Biochemist: The target is a carrier domain-containing protein from a Gemmatimonadota bacterium.

Target sequence: MSDIFEKLIPIFRNVFDDDELIINETTNAEDIDEWDSLAHIRLVISIEKVFELRFTTDEISNLANVGDMAKLIMKKQTSG

Starting nanobody: QVQLQESGGGLVQAGGSLRLSCAASGSTSILLLMGWYRQAPGKEREFVAGILYGGMTNYADSVKGRFTISRDNDTVYLQMNSLKPEDTAVYYCAAIDEDGLRDENLFQYWGQGTQVTVSS

Predicted starting complex, target first:
Amino acid sequence: MSDIFEKLIPIFRNVFDDDELIINETTNAEDIDEWDSLAHIRLVISIEKVFELRFTTDEISNLANVGDMAKLIMKKQTSG
Amino acid sequence: QVQLQESGGGLVQAGGSLRLSCAASGSTSILLLMGWYRQAPGKEREFVAGILYGGMTNYADSVKGRFTISRDNDTVYLQMNSLKPEDTAVYYCAAIDEDGLRDENLFQYWGQGTQVTVSS
Repeated sequence: MSDIFEKLIPIFRNVFDDDELIINETTNAEDIDEWDSLAHIRLVISIEKVFELRFTTDEISNLANVGDMAKLIMKKQTSG
Repeated sequence: QVQLQESGGGLVQAGGSLRLSCAASGSTSILLLMGWYRQAPGKEREFVAGILYGGMTNYADSVKGRFTISRDNDTVYLQMNSLKPEDTAVYYCAAIDEDGLRDENLFQYWGQGTQVTVSS
């Protein structure tokens, strides 16, 4: 879990172009103004590349916060 | 194979409203993101609004508070209120499915466009 979170931090900082961005398990689109539909897609693409995973449309649309992203990543790593 | 067809464009006075519609057909999978771009004469095509399958939206700063994107299955709408002459452009519907997500092209399907003209 902490290894996943450590990899998520630079992904978020790159997508939002903010080297000082702070995220935690409850961070969501309401906490980051620039986190809109387009940014959400860019995050997912970056996560898929970094973790060598693939998400479905339902999974992408149901990610409510960073904690949900980390849990989904961990689930897919242990399943495959 | 996915085809996008825009409608609802036209001529309107400044301060007026228009509602654009875009119907998608031929999709074999859920369209993950649908949205609108516009291109004014002599300018580059610019993003206007987008909406994810789950309902998350995104707006260009120039249209926030005036435009509202909404979605009903494979049809996307753009409600344009308080229109300004600067909104004059051809408006293009765009979409991506989950396969397009992995092809490094964000939007892979485009409509032919509908003209919106806002007179002063």

Structural biologist: Every structure and binding outcome here is a computed prediction, not a laboratory measurement.

Biochemist: Numbering each chain sequentially, binder N58 in CDR2 rests against target D36. Would the N58S design bind less well than the starting one?

Structural biologist: No, it is predicted to bind far better, and N58S carries forward. Serine hydrogen-bonds to target D36 and S37 and to the backbone of S37 and L38. Binder F47 also meets target L38, although binder R102 loses its bonds to target E48 and F55. The short hydroxyl side chain probably fits closely where this target helix begins.

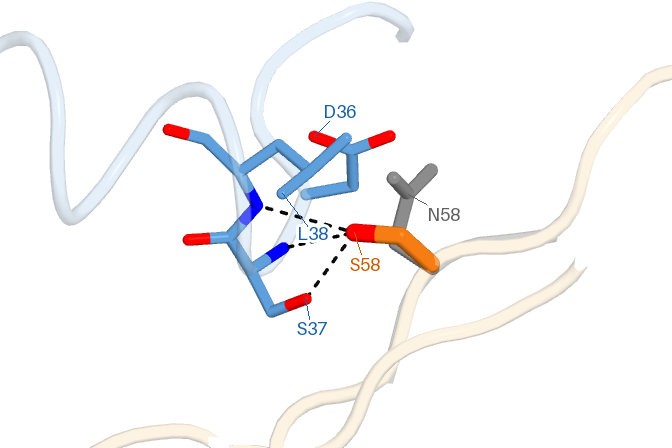
N58S beside target D36, S37 and L38, with the old side chain gray, the new one orange and target residues blue. Each close-up shows one of several predicted models, with close polar atoms joined by dashes; the text follows the consensus of the predictions, so the two can differ.

Biochemist: Binder L33 in CDR1 grazes target S37, L38 and I41, while binder M56 in CDR2 lies against target D36, S37 and H40. Good or bad for binding: L33F+M56H?

Structural biologist: Very bad, by prediction. No reliable bound arrangement emerges, so there are no contacts to interpret. Either ring might fit poorly, but neither change can be singled out.

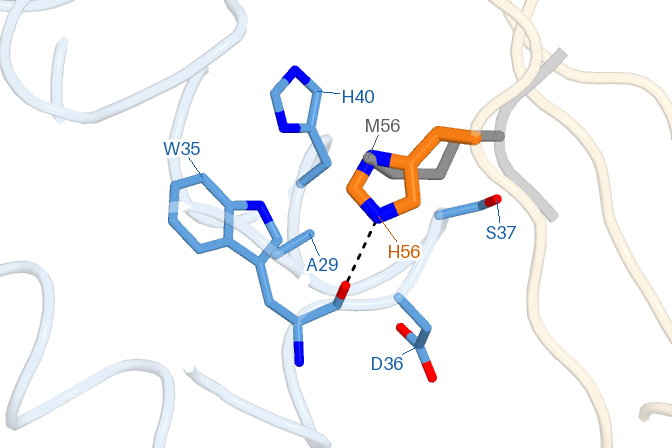
M56H with target W35, D36, S37 and H40.

Biochemist: Binder Y53 in CDR2 touches target T57, and binder R102 in CDR3 lies against the similarly charged target R54. Give me a call on Y53G+R102H: keep, cut, or indifferent?

Structural biologist: Cut; predicted binding worsens. Histidine hydrogen-bonds to target R54, but glycine only brushes target S61, and binder positions 53 and 30 both lose target T57. Lost packing may outweigh any relief of repulsion.

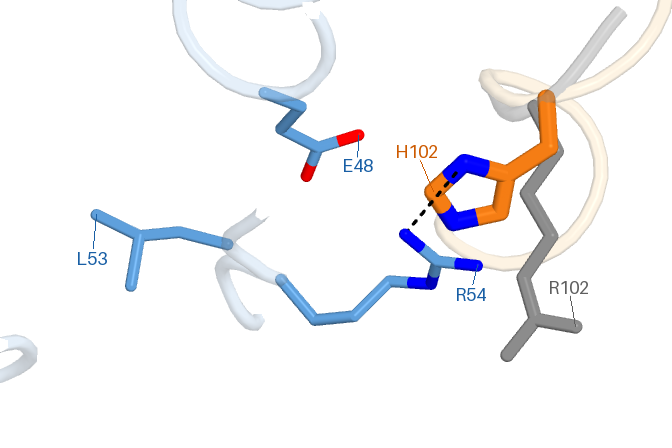
R102H with target E48, L53 and R54.

Biochemist: Binder E98 in CDR3 touches target T56 and hydrogen-bonds to target T57, and binder R102 still adjoins target R54. Would E98R+R102H bind less well than the best design so far?

Structural biologist: No, it is expected to bind better, and both changes stay. Binder R98 forms a salt bridge with target E48 and a hydrogen bond to the target's F55 backbone, despite lying near R54. Binder H102 has no stable contact, while binder D99 pairs with target R54. The charges seem better arranged, though the credit belongs to the pair.

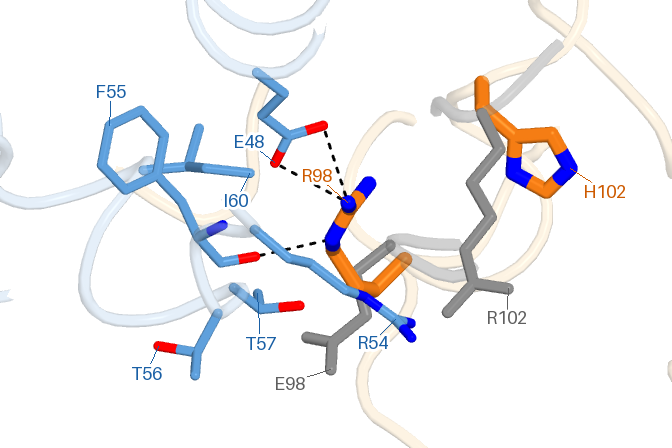
E98R+R102H with target E48, R54, F55, T56 and T57.

Biochemist: Binder L52 in CDR2 sits against target S37, H40 and I41. Is L52H good or bad for binding?

Structural biologist: Bad, in the model. Histidine touches target H40 and S61 but leaves S37 and I41. Despite new contacts elsewhere, a polar ring probably suits this partly hydrophobic patch less than leucine does.

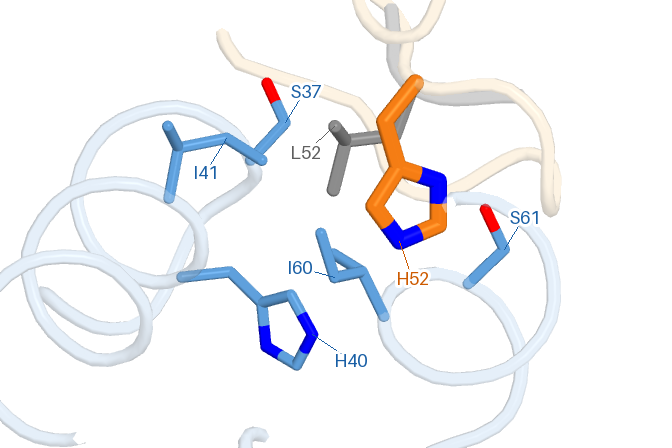
L52H with target S37, H40, I41 and S61.

Biochemist: Binder G54 in CDR2 only just reaches target S61. Keep, cut, or indifferent on G54A?

Structural biologist: Cut; computed binding weakens. Alanine settles against target S61, but binder L32 and Y53 lose target T57. Even a methyl group may nudge the neighbouring loops out of place.

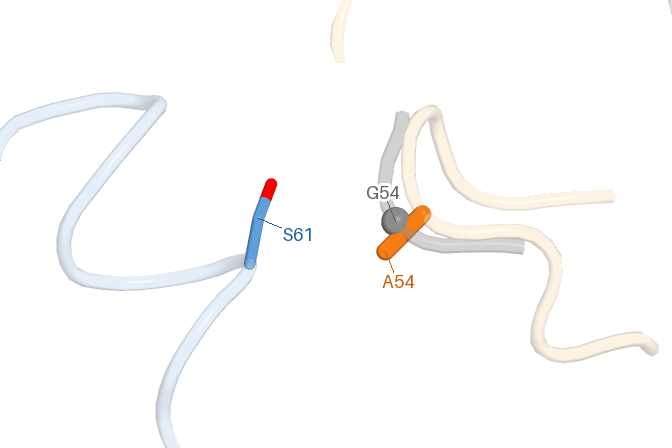
G54A with target S61.

Biochemist: Binder D103 in CDR3 has no lasting contact with the target. Would D103S bind less well than the best design so far?

Structural biologist: No, predicted binding improves, so D103S joins N58S, E98R and R102H. Serine makes no stable contact either. However, binder H102 now touches target I45 and hydrogen-bonds to E48, and binder L33 meets target S37, while binder I30 leaves target T57. The benefit looks indirect, perhaps because removing a negative charge lets CDR3 settle differently.

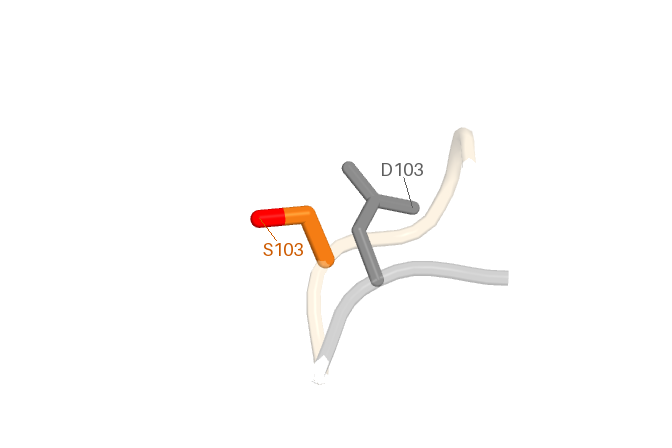
D103S, with no target residue near enough to show.

Biochemist: Binder M56 now spans target W35, D36, S37 and H40. Good or bad: M56V?

Structural biologist: Bad, with a large predicted loss. Valine reaches only target S37, and binder S58 loses hydrogen bonds to target S37 and L38. A short side chain branching near the backbone probably cannot cover this surface, and may unsettle its neighbours.

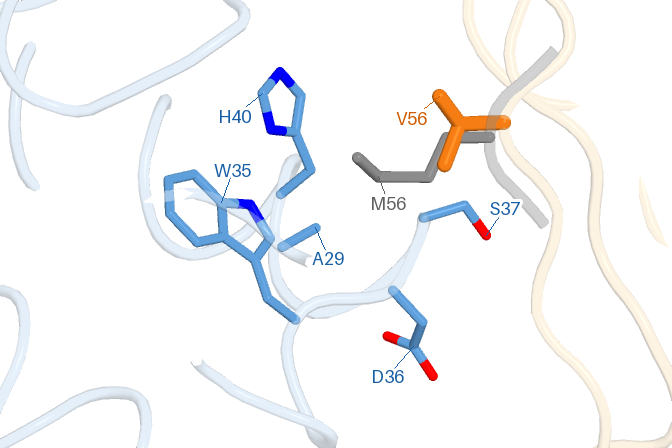
M56V with target W35, D36, S37 and H40.

Biochemist: Binder S58 hydrogen-bonds to target D36, S37 and L38, while binder H102 contacts target I45, E48 and K49. What is your call on S58L+H102R?

Structural biologist: Cut; modelled binding is far worse. Leucine touches target D36 and L38 without serine's hydrogen bonds, and arginine gives up histidine's contacts to sit near the positive target R54. Binder F47 and F107 also lose target L38. Either change could be responsible.

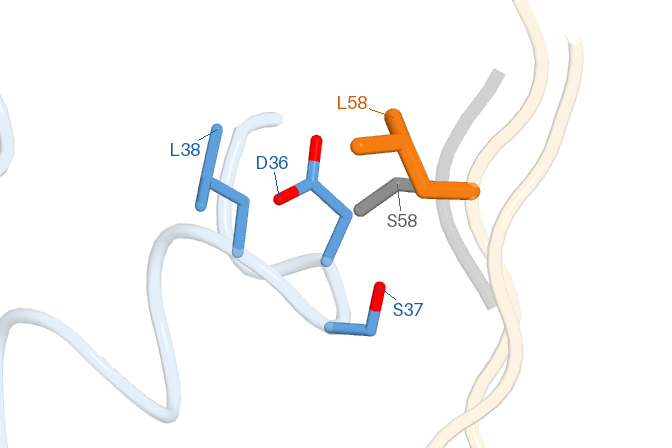
S58L with target D36, S37 and L38.

Biochemist: Binder Y53 leans on target T57. Would Y53N weaken binding?

Structural biologist: No, it is predicted to bind about as well. Asparagine still touches target T57, which suggests that this contact needs no aromatic ring. With no gain, the best design so far retains tyrosine.

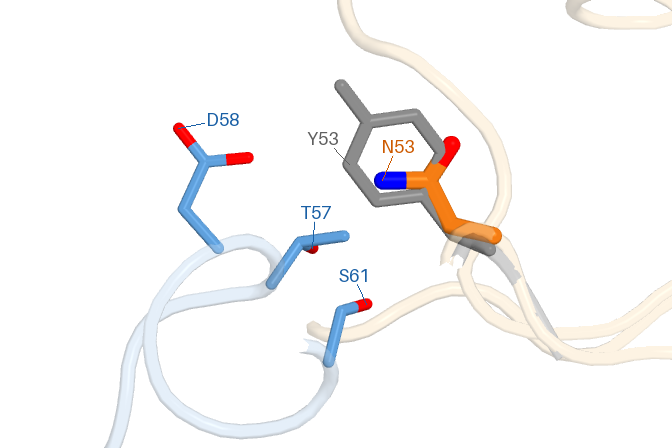
Y53N with target T57, D58 and S61.

Biochemist: Binder F107 in CDR3 rests on target L38. Is F107E good or bad?

Structural biologist: Very bad for predicted binding. Glutamate finds no stable partner, and binder L33 and H102 lose target S37 and K49, respectively. A charged group is presumably a poor substitute for a ring covering a hydrophobic leucine.

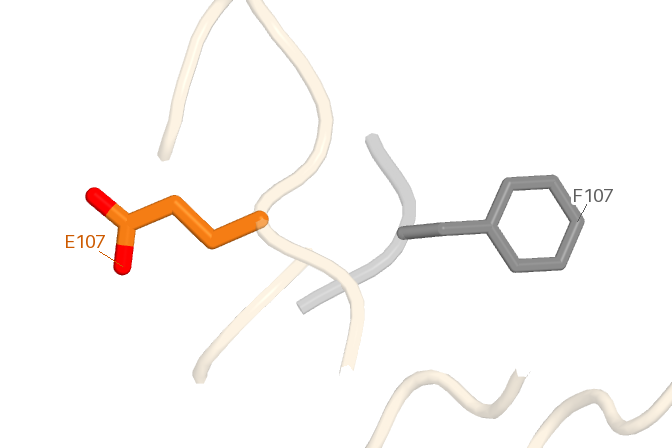
F107E, with the old binder overlaid on the new pose and no target residue near enough to show.

Biochemist: Binder R98 bonds to target E48 and the F55 backbone, and binder H102 contacts target I45, E48 and K49. Keep, cut, or indifferent on R98L+H102R?

Structural biologist: Cut; expected binding falls sharply. Leucine touches target T56 and I60, while binder R102 takes over the bonds to target E48 and F55. Histidine's packing is gone, and binder F107 leaves target L38. Supplying the same salt bridge from another position apparently does not preserve the loop's fit.

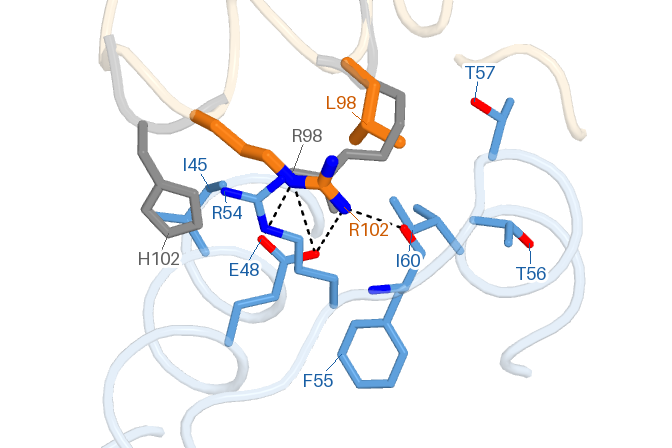
R98L+H102R with target I45, E48, R54, F55, T56 and I60.

Biochemist: Binder L101 in CDR3 touches target I45, and binder R98 pairs with target E48. Would R98D+L101F bind less well than the best design so far?

Structural biologist: Yes, far less well, by prediction. Aspartate hydrogen-bonds to target T57, and phenylalanine spreads over target I41, V44, I45, E48 and I60. Yet the salt bridge disappears, and binder S58 loses hydrogen bonds to target S37. Broader hydrophobic contact seems not to compensate, though phenylalanine's own effect is unresolved.

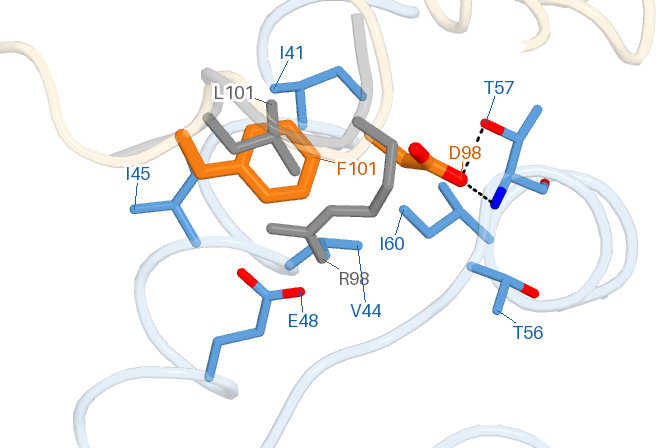
R98D+L101F with target I41, V44, I45, E48, T57 and I60.

Biochemist: Binder L52 lies against target H40 and I41, with binder R98 again starting at target E48 and F55. Good or bad: L52I+R98D?

Structural biologist: Bad; computed binding is much weaker. Isoleucine retains leucine's partners and adds target S37, aspartate turns to target T56 and T57, and binder F107 loses target L38. I suspect the charge reversal, shared with the previous design, but neither design isolates it.

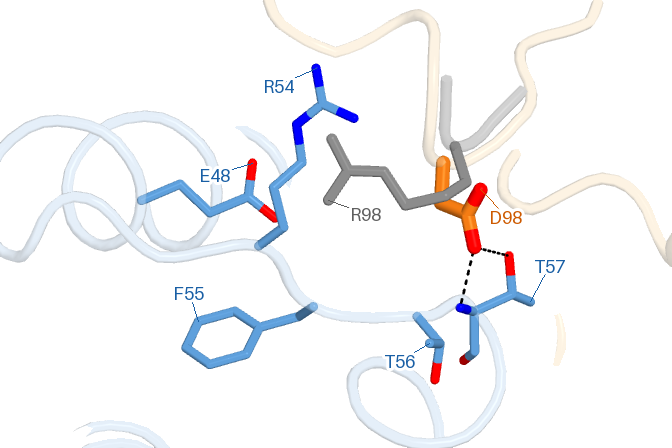
R98D with target E48, R54, F55, T56 and T57.

Biochemist: Binder S58 has its hydrogen bonds to target D36, S37 and L38. What is your call on S58Q?

Structural biologist: Cut; predicted binding drops steeply. Glutamine still hydrogen-bonds to those residues, but the backbone-to-backbone bond between binder T57 and target S37 is lost. The longer side chain may hold the chains apart. Since asparagine also fares much worse than serine, small size seems to matter alongside polarity.

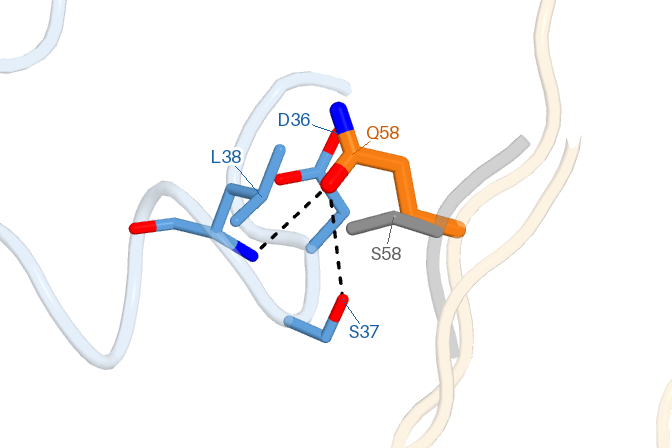
S58Q with target D36, S37 and L38.

Biochemist: Binder I51 in CDR2 has only glancing contact with target S37. Would I51L bind less well?

Structural biologist: Yes, less well in the model. Leucine is just as peripheral. Binder Y53 loses target T57, while binder R98 gains it and binder L106 meets target I41. These shifts do not clearly explain the loss.

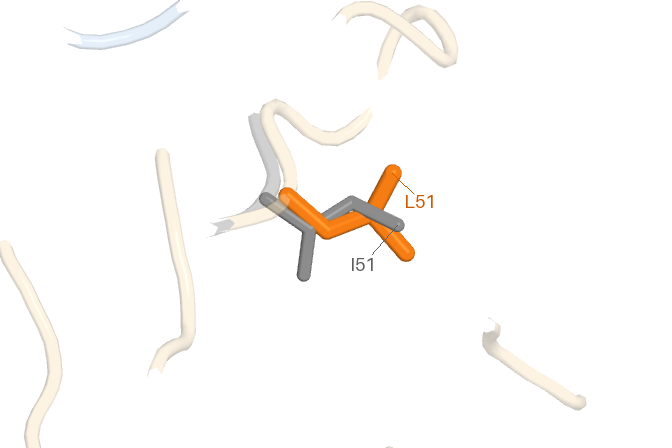
I51L, with no target residue close enough to draw.

Biochemist: Binder M56 covers target W35, D36, S37 and H40. Is M56L good or bad for binding?

Structural biologist: Neither; predicted binding is about level, and methionine stays. Leucine keeps target D36, S37 and H40, so the W35 contact looks dispensable. It reaches farther than valine, which probably explains why it is tolerated.

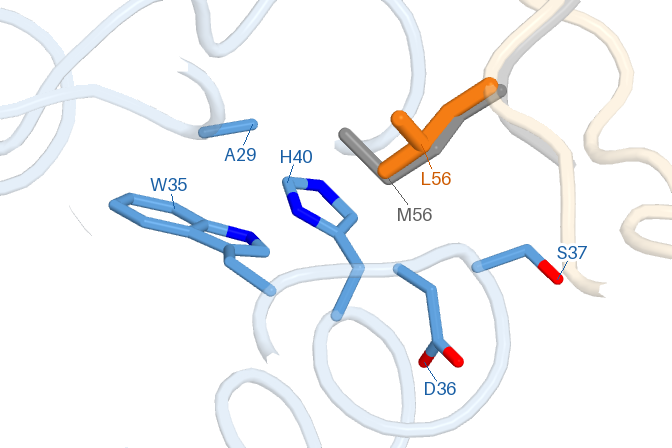
M56L with target W35, D36, S37 and H40.

Biochemist: Binder R98 holds target E48 and the F55 backbone. Keep, cut, or indifferent on R98G?

Structural biologist: Cut; modelled binding worsens. Glycine merely skims target F55 and T57, and binder H102 loses target I45, E48 and K49. This single change suggests that arginine both supplies its own bonds and helps position the loop.

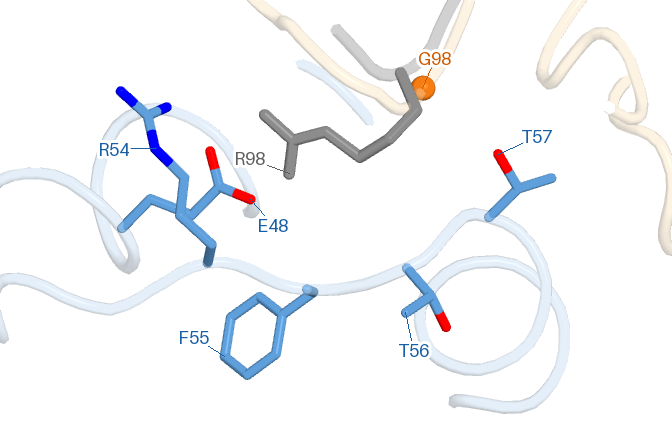
R98G with target E48, R54, F55 and T57.

Biochemist: Which design is best overall?

Structural biologist: The one carrying N58S+E98R+R102H+D103S. It is predicted to bind far better than the starting nanobody, with a confidently modelled interface.

Its sequence: QVQLQESGGGLVQAGGSLRLSCAASGSTSILLLMGWYRQAPGKEREFVAGILYGGMTSYADSVKGRFTISRDNDTVYLQMNSLKPEDTAVYYCAAIDRDGLHSENLFQYWGQGTQVTVSS

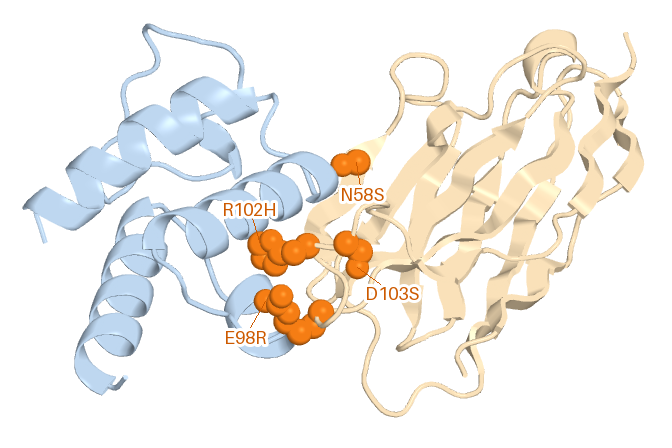
The whole final complex, with the target pale blue, the binder pale orange and side chains that differ from the start as orange spheres.

Biochemist: What does this target want from a binder?

Structural biologist: The predictions favor a close fit between CDR2 and target D36, S37 and L38. That calls for a small hydrogen-bonding serine at binder position 58, with binder T57's backbone bonded to target S37. Around it they favor hydrophobic side chains: methionine or leucine at binder 56, leucine at binder 52 against target H40 and I41, and phenylalanine at binder 107 against target L38. Binder L32, F47 and L101 add packing, though none is varied alone, and binder 53 accepts tyrosine or asparagine.

In CDR3, they favor arginine at 98 reaching target E48 and the F55 backbone, accompanied by histidine at binder 102 against target I45, E48 and K49, and serine over aspartate at binder 103.

On the binder, they argue against larger residues at 58, valine at 56, histidine at 52, glutamate at 107 and removing the arginine at 98. Even conservative changes at binder 51 and 54 weaken predicted binding, so those are best left as isoleucine and glycine.